The target was a C-type lectin domain-containing protein from Dreissena polymorpha.

Target sequence: MPYLEMSSRSAKGLPSCALLCSDDCWYLKYEDDGSGSGTCDLYKLRDTRDTNLKFVNISNTYKKVEPSARKYIGITRIYSWQVAQDNCERFGGKLAAAETTSQLNAIRAIPVSQWLWLGARRNESGWFWLSGVAMDTTPAYNAEGGCLYLYEGNKIDAGCEGGHYSVCELQF

Starting minibinder sequence: MKKKKKITLEKQLPPDADDDDAFEAMAGLRPLIIEAFLRNENVTATIKLDDDGKIILTITFDED

Backbone model:
């Protein structure tokens, strides 16, 4: 059975607490006591092959998060489109869609790369985000791949077996 | 004026780790990433896997 082994110590803020979480430390909780320091709880995952890990609320002081807001994770490792999508699914998400200018700008602000896989494919009916939303623009280049990547803010039709960095989206 | 905060977490994969081991190690960071998004605003998260097999999680957010 996987479990989180906990240890606790004082730290002068979340960054200091995070520095203590190294090696097989996979989770931390920091509770600010209001004085510029706080309690730093460090959790080591003792079975990394368990896909049944659950998010556990460890604090009564959650900040409210917009439930519909998308969250983005930049992945700085070169993958093909399908491998990038498979990796995002392991996070419980998918390759990011940029359905709005605001979403596109949020993705571009992540310090990953100028060339990123995005979550859209071409079929006989046109281009669709993985959300099912139709793209309102045609990608600038039409390669015989039908996989979408972002280069310097431009949407490009690319060969799916190419290698790019990626951005995953989560919604929770 | 809000102050940006940055967290960096590093984990070294064993020398004999394969791609599936790397995937599982990165996926294991999901609880930390979710917690960061739930507790903070304007969160940016990146995961890097370098050529030496080091996984580097970087999280930035606004201190409220």
């Amino acid at each position: 059975m996987p479990y989180l082994e906990m240890s606790s110590r004082s730290a002068k803020g979340l960054p200091s607490c995070a520095l203590l979480c190294s090696d097989d430390c996979w989770y931390l909780k920091y509770e600010d006591d209001g004085s510029g320091s706080g309690t730093c709880d460090l959790y080591k995952l003792r079975d990394t092959r368990d896909t049944n890990l659950k998010f556990v609320n460890i604090s009564n002081t959650y900040k409210k998060v917009e439930p519909s807001a998308r969250k983005y994770i930049g992945i700085t490792r070169i993958y093909s489109w399908q491998v990038a999508q498979d990796n995002c699914e392991r996070f419980g998400g998918k390759l990011a869609a940029a359905e709005t200018t605001s979403q596109l700008n949020a993705i571009r602000a992540i310090p990953v790369s100028q060339w990123l896989w995005l979550g859209a494919r071409r079929n006989e009916s046109g281009w669709f985000w993985l959300s099912g939303v139709a793209m309102d623009t045609t990608p600038a280049y039409n390669a015989e791949g039908g996989c979408l990547y972002l280069y310097e803010g431009n949407k490009i039709d690319a060969g799916c077996e190419g290698g790019h960095y990626s951005v995953c989206e989560l919604q929770f | 004026m809000k102050k940006k905060k940055k967290i960096t977490l590093e984990k070294q994969l064993p020398p004999d780790a394969d791609d599936d081991d790397a995937f599982e190690a990165m996926a294991g960071l999901r609880p930390l990433i979710i917690e960061a998004f739930l507790r903070n605003e304007n969160v940016t998260a990146t995961i890097k896997l370098d050529d030496d097999g080091k996984i580097i999680l970087t999280i930035t957010f606004d201190e409220d």

All structures and binding outcomes were computed predictions, and none was tested by experiment.

## Variant 1: Asp21 and Phe37

Given tyrosine in place of Asp21 and isoleucine in place of Phe37, both in the binder's helix, the variant was expected to fall short of the starting design, the initial baseline, in binding the target. Position 21 made no stable contact before or after. Ile37 lay against target Lys71 and Phe172, as phenylalanine had, although the binder shifted. The smaller, branched side chain may have fitted this patch less well than a flat ring, but the replacements were not tested separately.

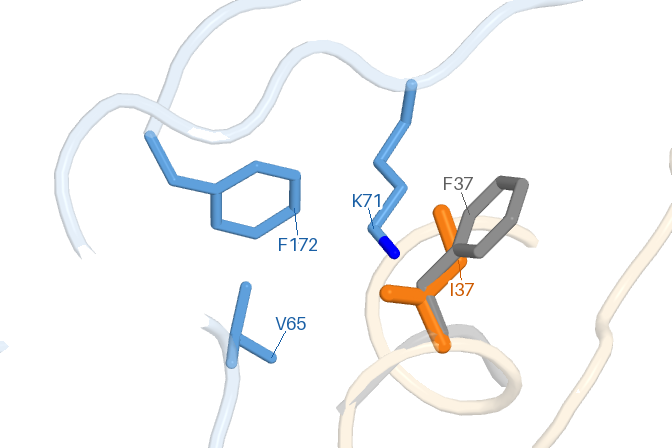
Isoleucine (orange) in place of binder Phe37 (gray, old binder overlaid on the new pose), with target Val65, Lys71 and Phe172 in blue. Each close-up shows one of several predicted models, with close polar atoms joined by dashes; the description keeps to bonds found in a majority of the models.

## Variant 2: Ala25 and Ala45

Here glycine in place of Ala25 and leucine in place of Ala45 lowered predicted binding. Position 45, in the binder's second strand, kept its backbone hydrogen bond with target Gly74, and leucine added packing against target Ile73. Position 25 remained off the interface. Glycine may have destabilized the helix, or leucine may have been too bulky beside the paired strands.

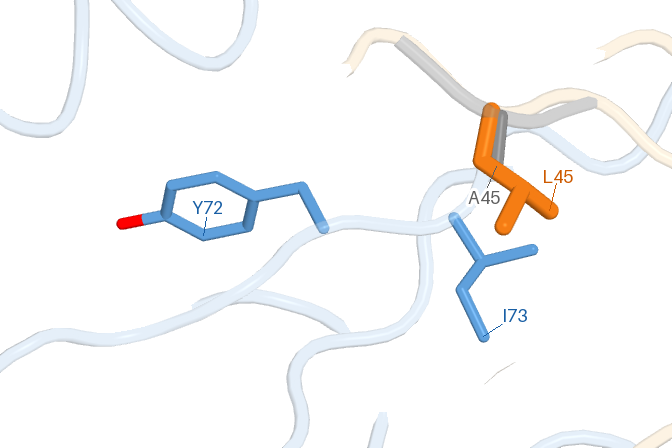
Leucine in place of binder Ala45, with target Tyr72 and Ile73.

## Variant 3: Ile34 and Thr46

The variant with lysine in place of Ile34 and isoleucine in place of Thr46 was predicted to be affinity-lowering. On the helix, Lys34 rested against target Phe172, which isoleucine had only grazed. On the second strand, Ile46 kept target Pro111 but exchanged Gly74 for Ile110 and Val112. As the binder moved, its Leu38 lost target Phe172 and its Ile47 lost target Ile75, losses that may have outweighed the new packing.

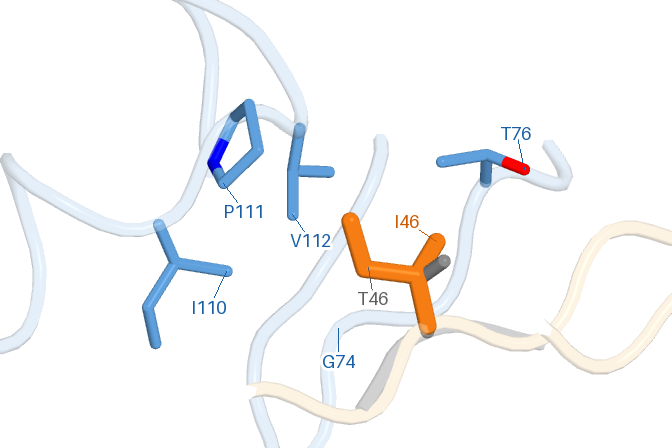
Isoleucine in place of binder Thr46, with target Gly74, Thr76, Ile110, Pro111 and Val112.

## Variant 4: Ala27 and Ala36

With leucine in place of Ala27 and tyrosine in place of Ala36, both in the helix, the computed affinity came out ahead of the baseline. Ala27 had scarcely reached target Arg90 and Phe91, whereas Leu27 packed against the Phe91 ring. Position 36 formed no lasting contact in either form.

Elsewhere, binder Asp19 gained a salt bridge with target Arg77, binder Phe23 traded target Tyr79 for Phe91, and binder Phe37 reached target Ile73. The backbone of binder Leu49 lost its hydrogen bond to target Arg77. Better hydrophobic coverage of Phe91 was a plausible explanation, although neither replacement was isolated. Both were carried forward as the new baseline.

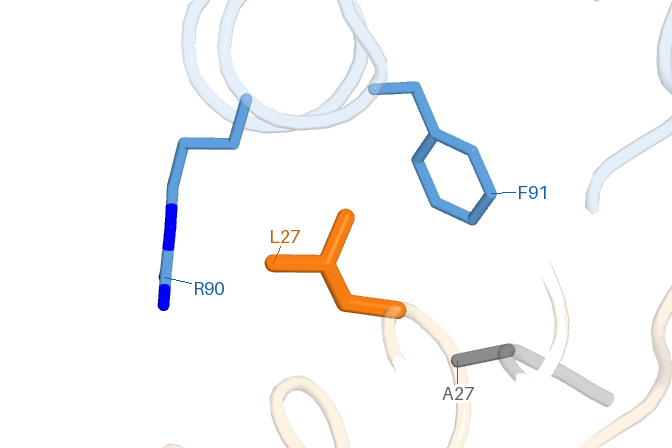
Leucine in place of binder Ala27, with target Arg90 and Phe91.

## Variant 5: Glu10 and Phe37

The mutant with isoleucine in place of Glu10 and leucine in place of Phe37 was predicted to bind far less avidly than the baseline. Position 10, in the first strand, stayed out of steady contact. Phe37 had spanned target Lys71, Ile73 and Phe172, but leucine retained only Lys71. The backbone hydrogen bond between binder Leu49 and target Thr76 also disappeared. Leucine apparently could not cover the same surface as the ring, though an effect of Ile10 was not excluded.

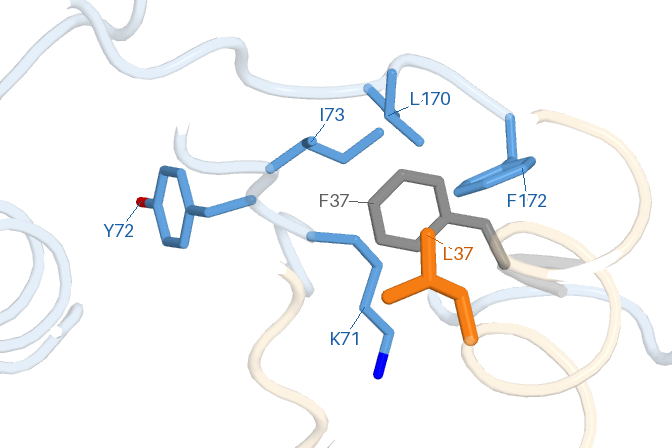
Leucine in place of binder Phe37, with target Lys71, Tyr72, Ile73, Leu170 and Phe172.

## Variant 6: Glu24 and Leu32

Given threonine in place of Glu24 and tyrosine in place of Leu32, both in the helix, the variant was expected to fall short of the baseline in binding. The salt bridge from Glu24 to target Arg90 became a hydrogen bond, while neither residue at position 32 engaged the target consistently. Binder Leu27 gained contact with Arg90, but binder Leu49 lost its backbone pairing with target Thr76. Removing a negative charge beside the arginine may have contributed to the decline.

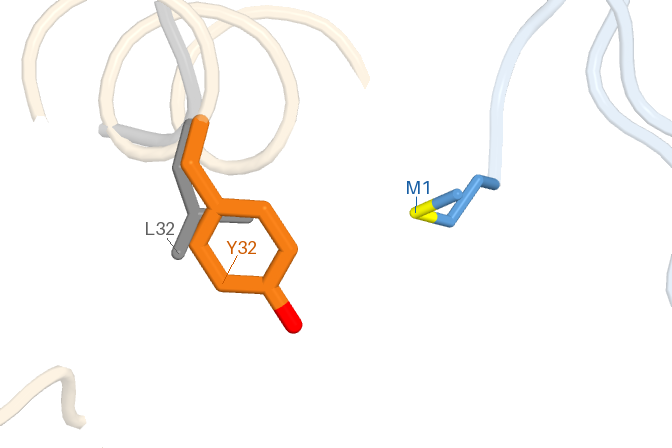
Tyrosine in place of binder Leu32, with target Met1.

## Variant 7: Phe37

Here methionine in place of Phe37 lowered modelled binding on its own. Methionine kept target Lys71, Ile73 and Phe172 and also reached Leu170. The repositioned binder gained some packing elsewhere, but lost the hydrogen bonds from its Arg30 to the backbone of target Phe91 and from its Leu49 to target Thr76. This suggested that a rigid phenyl ring seated the helix better than a flexible chain, even one that touched more of the target.

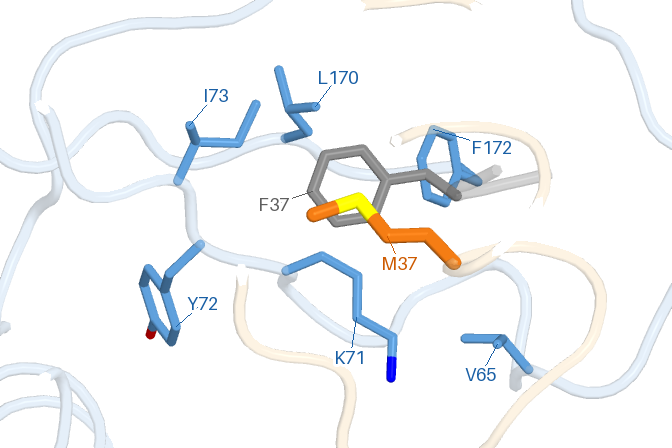
Methionine in place of binder Phe37, with target Val65, Lys71, Tyr72, Ile73, Leu170 and Phe172.

## Variant 8: Glu24 and Leu49

The variant with leucine in place of Glu24 and arginine in place of Leu49 was predicted to be strongly affinity-lowering. In the baseline, Glu24 formed a salt bridge with target Arg90, while Leu49, on the second strand, paired with target Thr76 and lay against Arg77. The variant could not be placed reliably on the target, so its contacts were unknown. Loss of the salt bridge and charge repulsion near Arg77 were both possible causes.

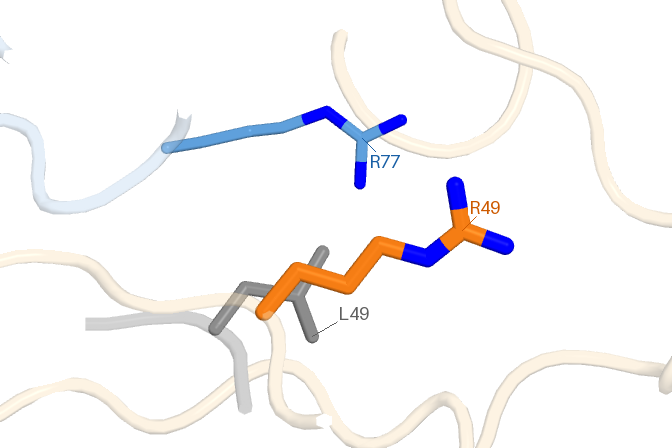
Arginine in place of binder Leu49, with target Arg77.

## Variant 9: Ala45 and Glu63

With isoleucine in place of Ala45 and phenylalanine in place of Glu63, the computed affinity came out far behind the baseline. Ile45 kept the backbone bond to target Gly74 and added packing against Ile73. Binder position 63, in the third strand, had no stable partner either way. New contacts appeared elsewhere as the binder shifted, but its Leu49 lost the backbone bond to target Thr76. Isoleucine may have crowded the strand pairing, although Phe63 could also have contributed.

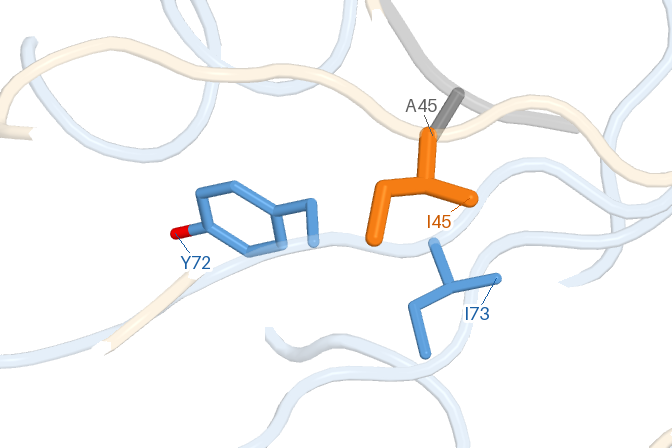
Isoleucine in place of binder Ala45, with target Tyr72 and Ile73.

## Variant 10: Leu49

The mutant with alanine in place of Leu49 was predicted to bind about as well as the baseline. Alanine preserved the backbone pairing with target Thr76 and the packing against Arg77, and its backbone added a hydrogen bond to Arg77. The position therefore seemed to act mainly through its main chain. The replacement was not carried forward.

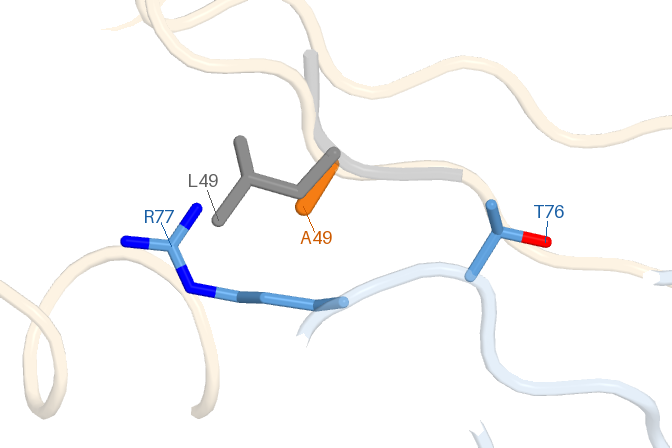
Alanine in place of binder Leu49, with target Thr76 and Arg77.

## Variant 11: Thr44

Given lysine in place of Thr44, on the second strand, the variant was expected to surpass the baseline in binding. Threonine had contacted only target Ile110, whereas lysine extended across Ala109, Ile110 and Pro111. No salt bridge was involved, so the benefit probably came from lysine's long aliphatic stem lying on this nonpolar patch. Binder Arg39 also gained target Tyr62, while binder Phe37 slipped off target Ile73. Lys44 joined the baseline.

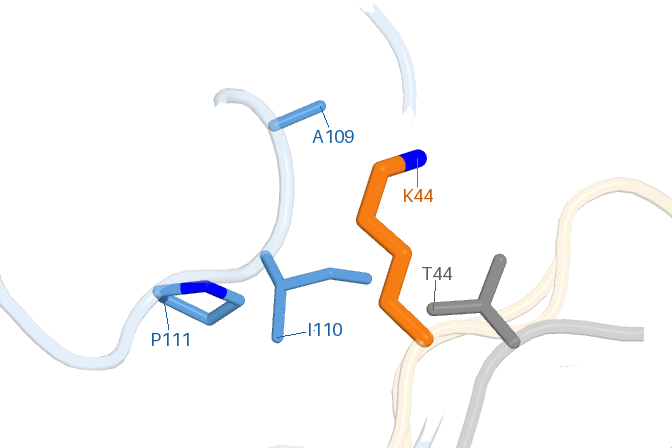
Lysine in place of binder Thr44, with target Ala109, Ile110 and Pro111.

## Variant 12: Asp20 and Ala45

Here glutamate in place of Asp20 and valine in place of Ala45 raised predicted binding. On the helix, Asp20 had lacked a stable partner, but the longer glutamate formed a salt bridge with target Arg90. Val45 kept the backbone bond to target Gly74 and packed against Ile73. Leucine and isoleucine had made that same contact in variants that fared worse, so valine's smaller size may have suited the space. Each came with a different second replacement, however, which left the credit unresolved. Glu20 and Val45 both entered the baseline.

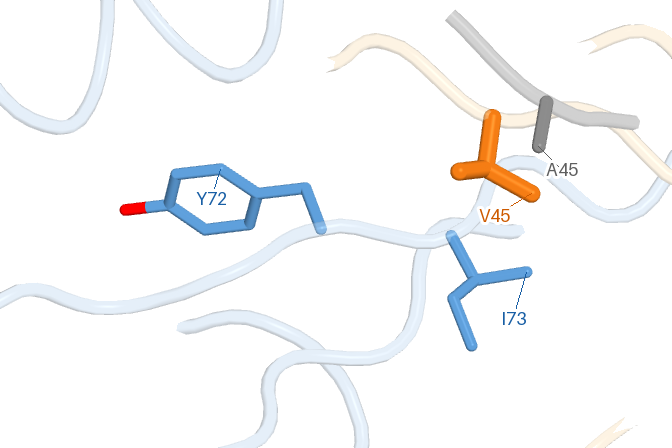
Valine in place of binder Ala45, with target Tyr72 and Ile73.

## Variant 13: Phe37 and Leu38

The variant with tryptophan in place of Phe37 and glutamine in place of Leu38 was computed to be affinity-lowering. In this baseline, Phe37 again contacted target Ile73 along with Lys71 and Phe172, and tryptophan kept these partners while adding Leu170. Leu38 had covered target Phe172, whereas Gln38 lay against Tyr62 instead. The larger indole may have displaced the helix, or the polar glutamine may have left Phe172 less well buried.

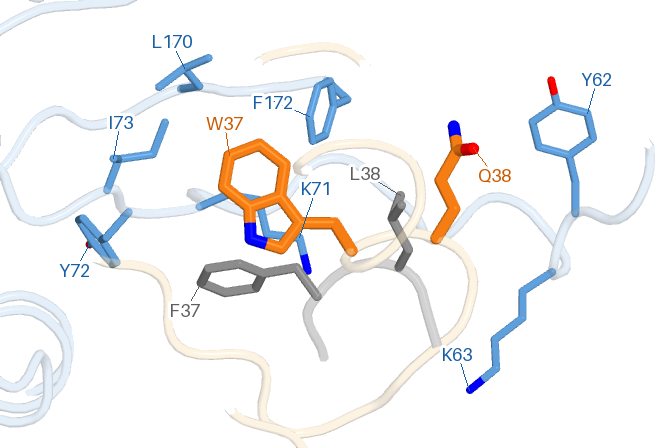
Tryptophan and glutamine in place of binder Phe37 and Leu38, with target residues including Tyr62, Lys71, Ile73, Leu170 and Phe172.

## Variant 14: Leu49

With tyrosine in place of Leu49, the predicted affinity came out roughly even with the baseline. Tyrosine retained the backbone pairing with target Thr76 and the packing against Arg77, though not the backbone hydrogen bond to Arg77. Together with the alanine result, this suggested that side-chain size mattered little here. The baseline kept leucine.

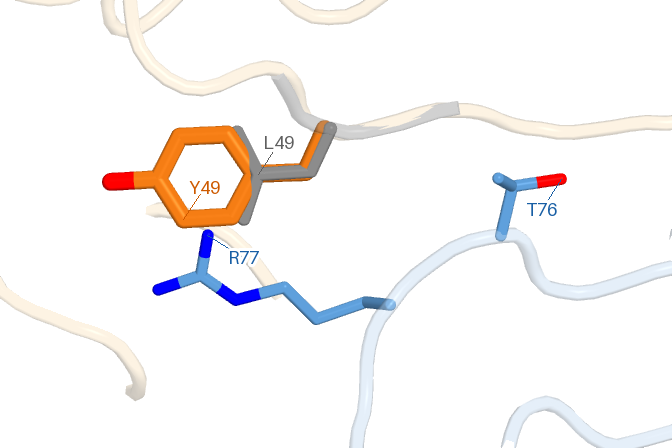
Tyrosine in place of binder Leu49, with target Thr76 and Arg77.

## Variant 15: Phe37 and Leu49

The mutant with tryptophan in place of Phe37 and valine in place of Leu49 was expected to bind less avidly than the baseline. Trp37 again added target Leu170 to the existing contacts, but binder Leu38 lost target Phe172. Val49 still touched target Arg77 but no longer formed backbone hydrogen bonds to it or to Thr76. Both tryptophan variants thus separated position 38 from Phe172, consistent with an oversized ring, although the frayed strand pairing could also have explained this result.

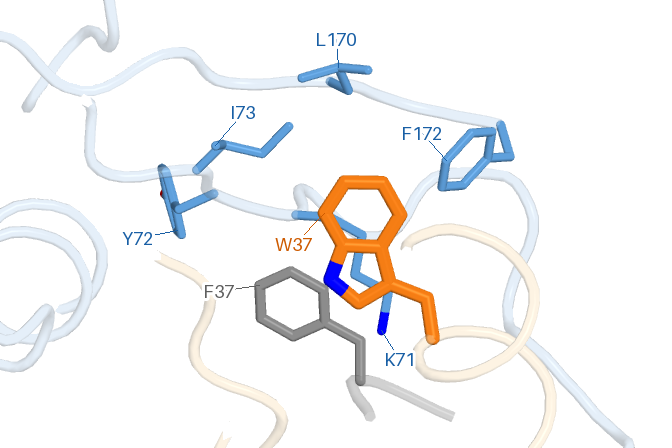
Tryptophan in place of binder Phe37, with target Lys71, Tyr72, Ile73, Leu170 and Phe172.

## Variant 16: Leu32 and Lys48

Given tryptophan in place of Leu32 and isoleucine in place of Lys48, the variant was expected to fall short of the baseline in binding. Trp32 reached target Ala18 from a helix position that had lacked a steady contact. On the second strand, Ile48 lay against target Thr76 as lysine had. However, binder Lys44 lost target Pro111 and binder Thr46 lost target Gly74, suggesting that the shifted binder held this strand less snugly.

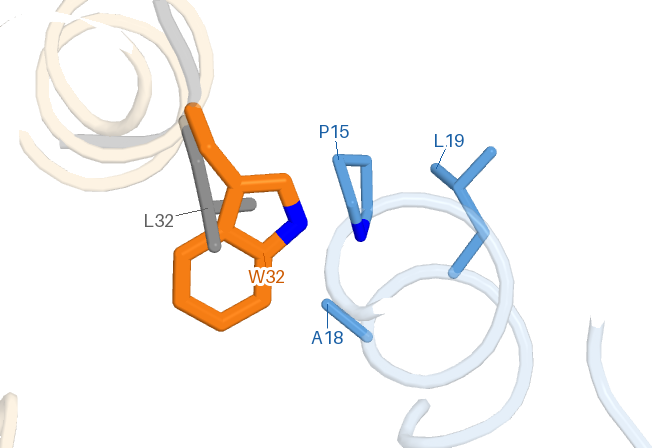
Tryptophan in place of binder Leu32, with target Pro15, Ala18 and Leu19.

## Final design and target preferences

Variant 12 was the best design overall and was predicted to bind far better than the start. It carried the replacements Glu20, Leu27, Tyr36, Lys44 and Val45.

Final sequence: MKKKKKITLEKQLPPDADDEDAFEAMLGLRPLIIEYFLRNENVKVTIKLDDDGKIILTITFDED

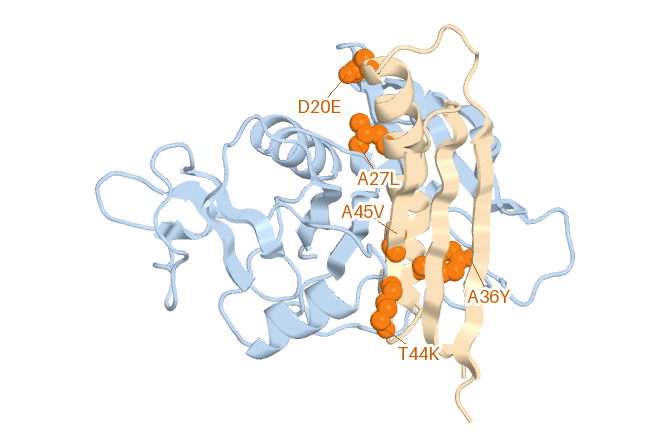
The final complex, with the target in pale blue, the binder in pale orange and the side chains that differ from the start as orange spheres.

The predictions favored a binder that paired a strand with the target and laid a helix alongside it. On the strand, binder Val45, Ile47 and Leu49 formed backbone hydrogen bonds with target Gly74 and Thr76, and Ile47 packed against target Ile73, Ile75 and Phe91. The best design had a compact hydrophobic residue at position 45 and a long lysine at 44, across target Ala109 to Pro111. Position 49 accepted alanine or tyrosine.

On the helix, the predictions favored glutamates at 20 and 24 facing target Arg90, and hydrophobic Phe23 and Leu27 over target Phe91. They also favored phenylalanine at 37 against target Lys71, Ile73 and Phe172, with binder Leu38 beside it.

Every variant that replaced Phe37 was disfavored, although only methionine was tested alone. On the weaker evidence of paired replacements, the predictions also argued against removing the charge at position 24, going larger than valine at 45, or placing arginine at 49. Added contacts generally failed to compensate when the strand's pairing or packing was disturbed.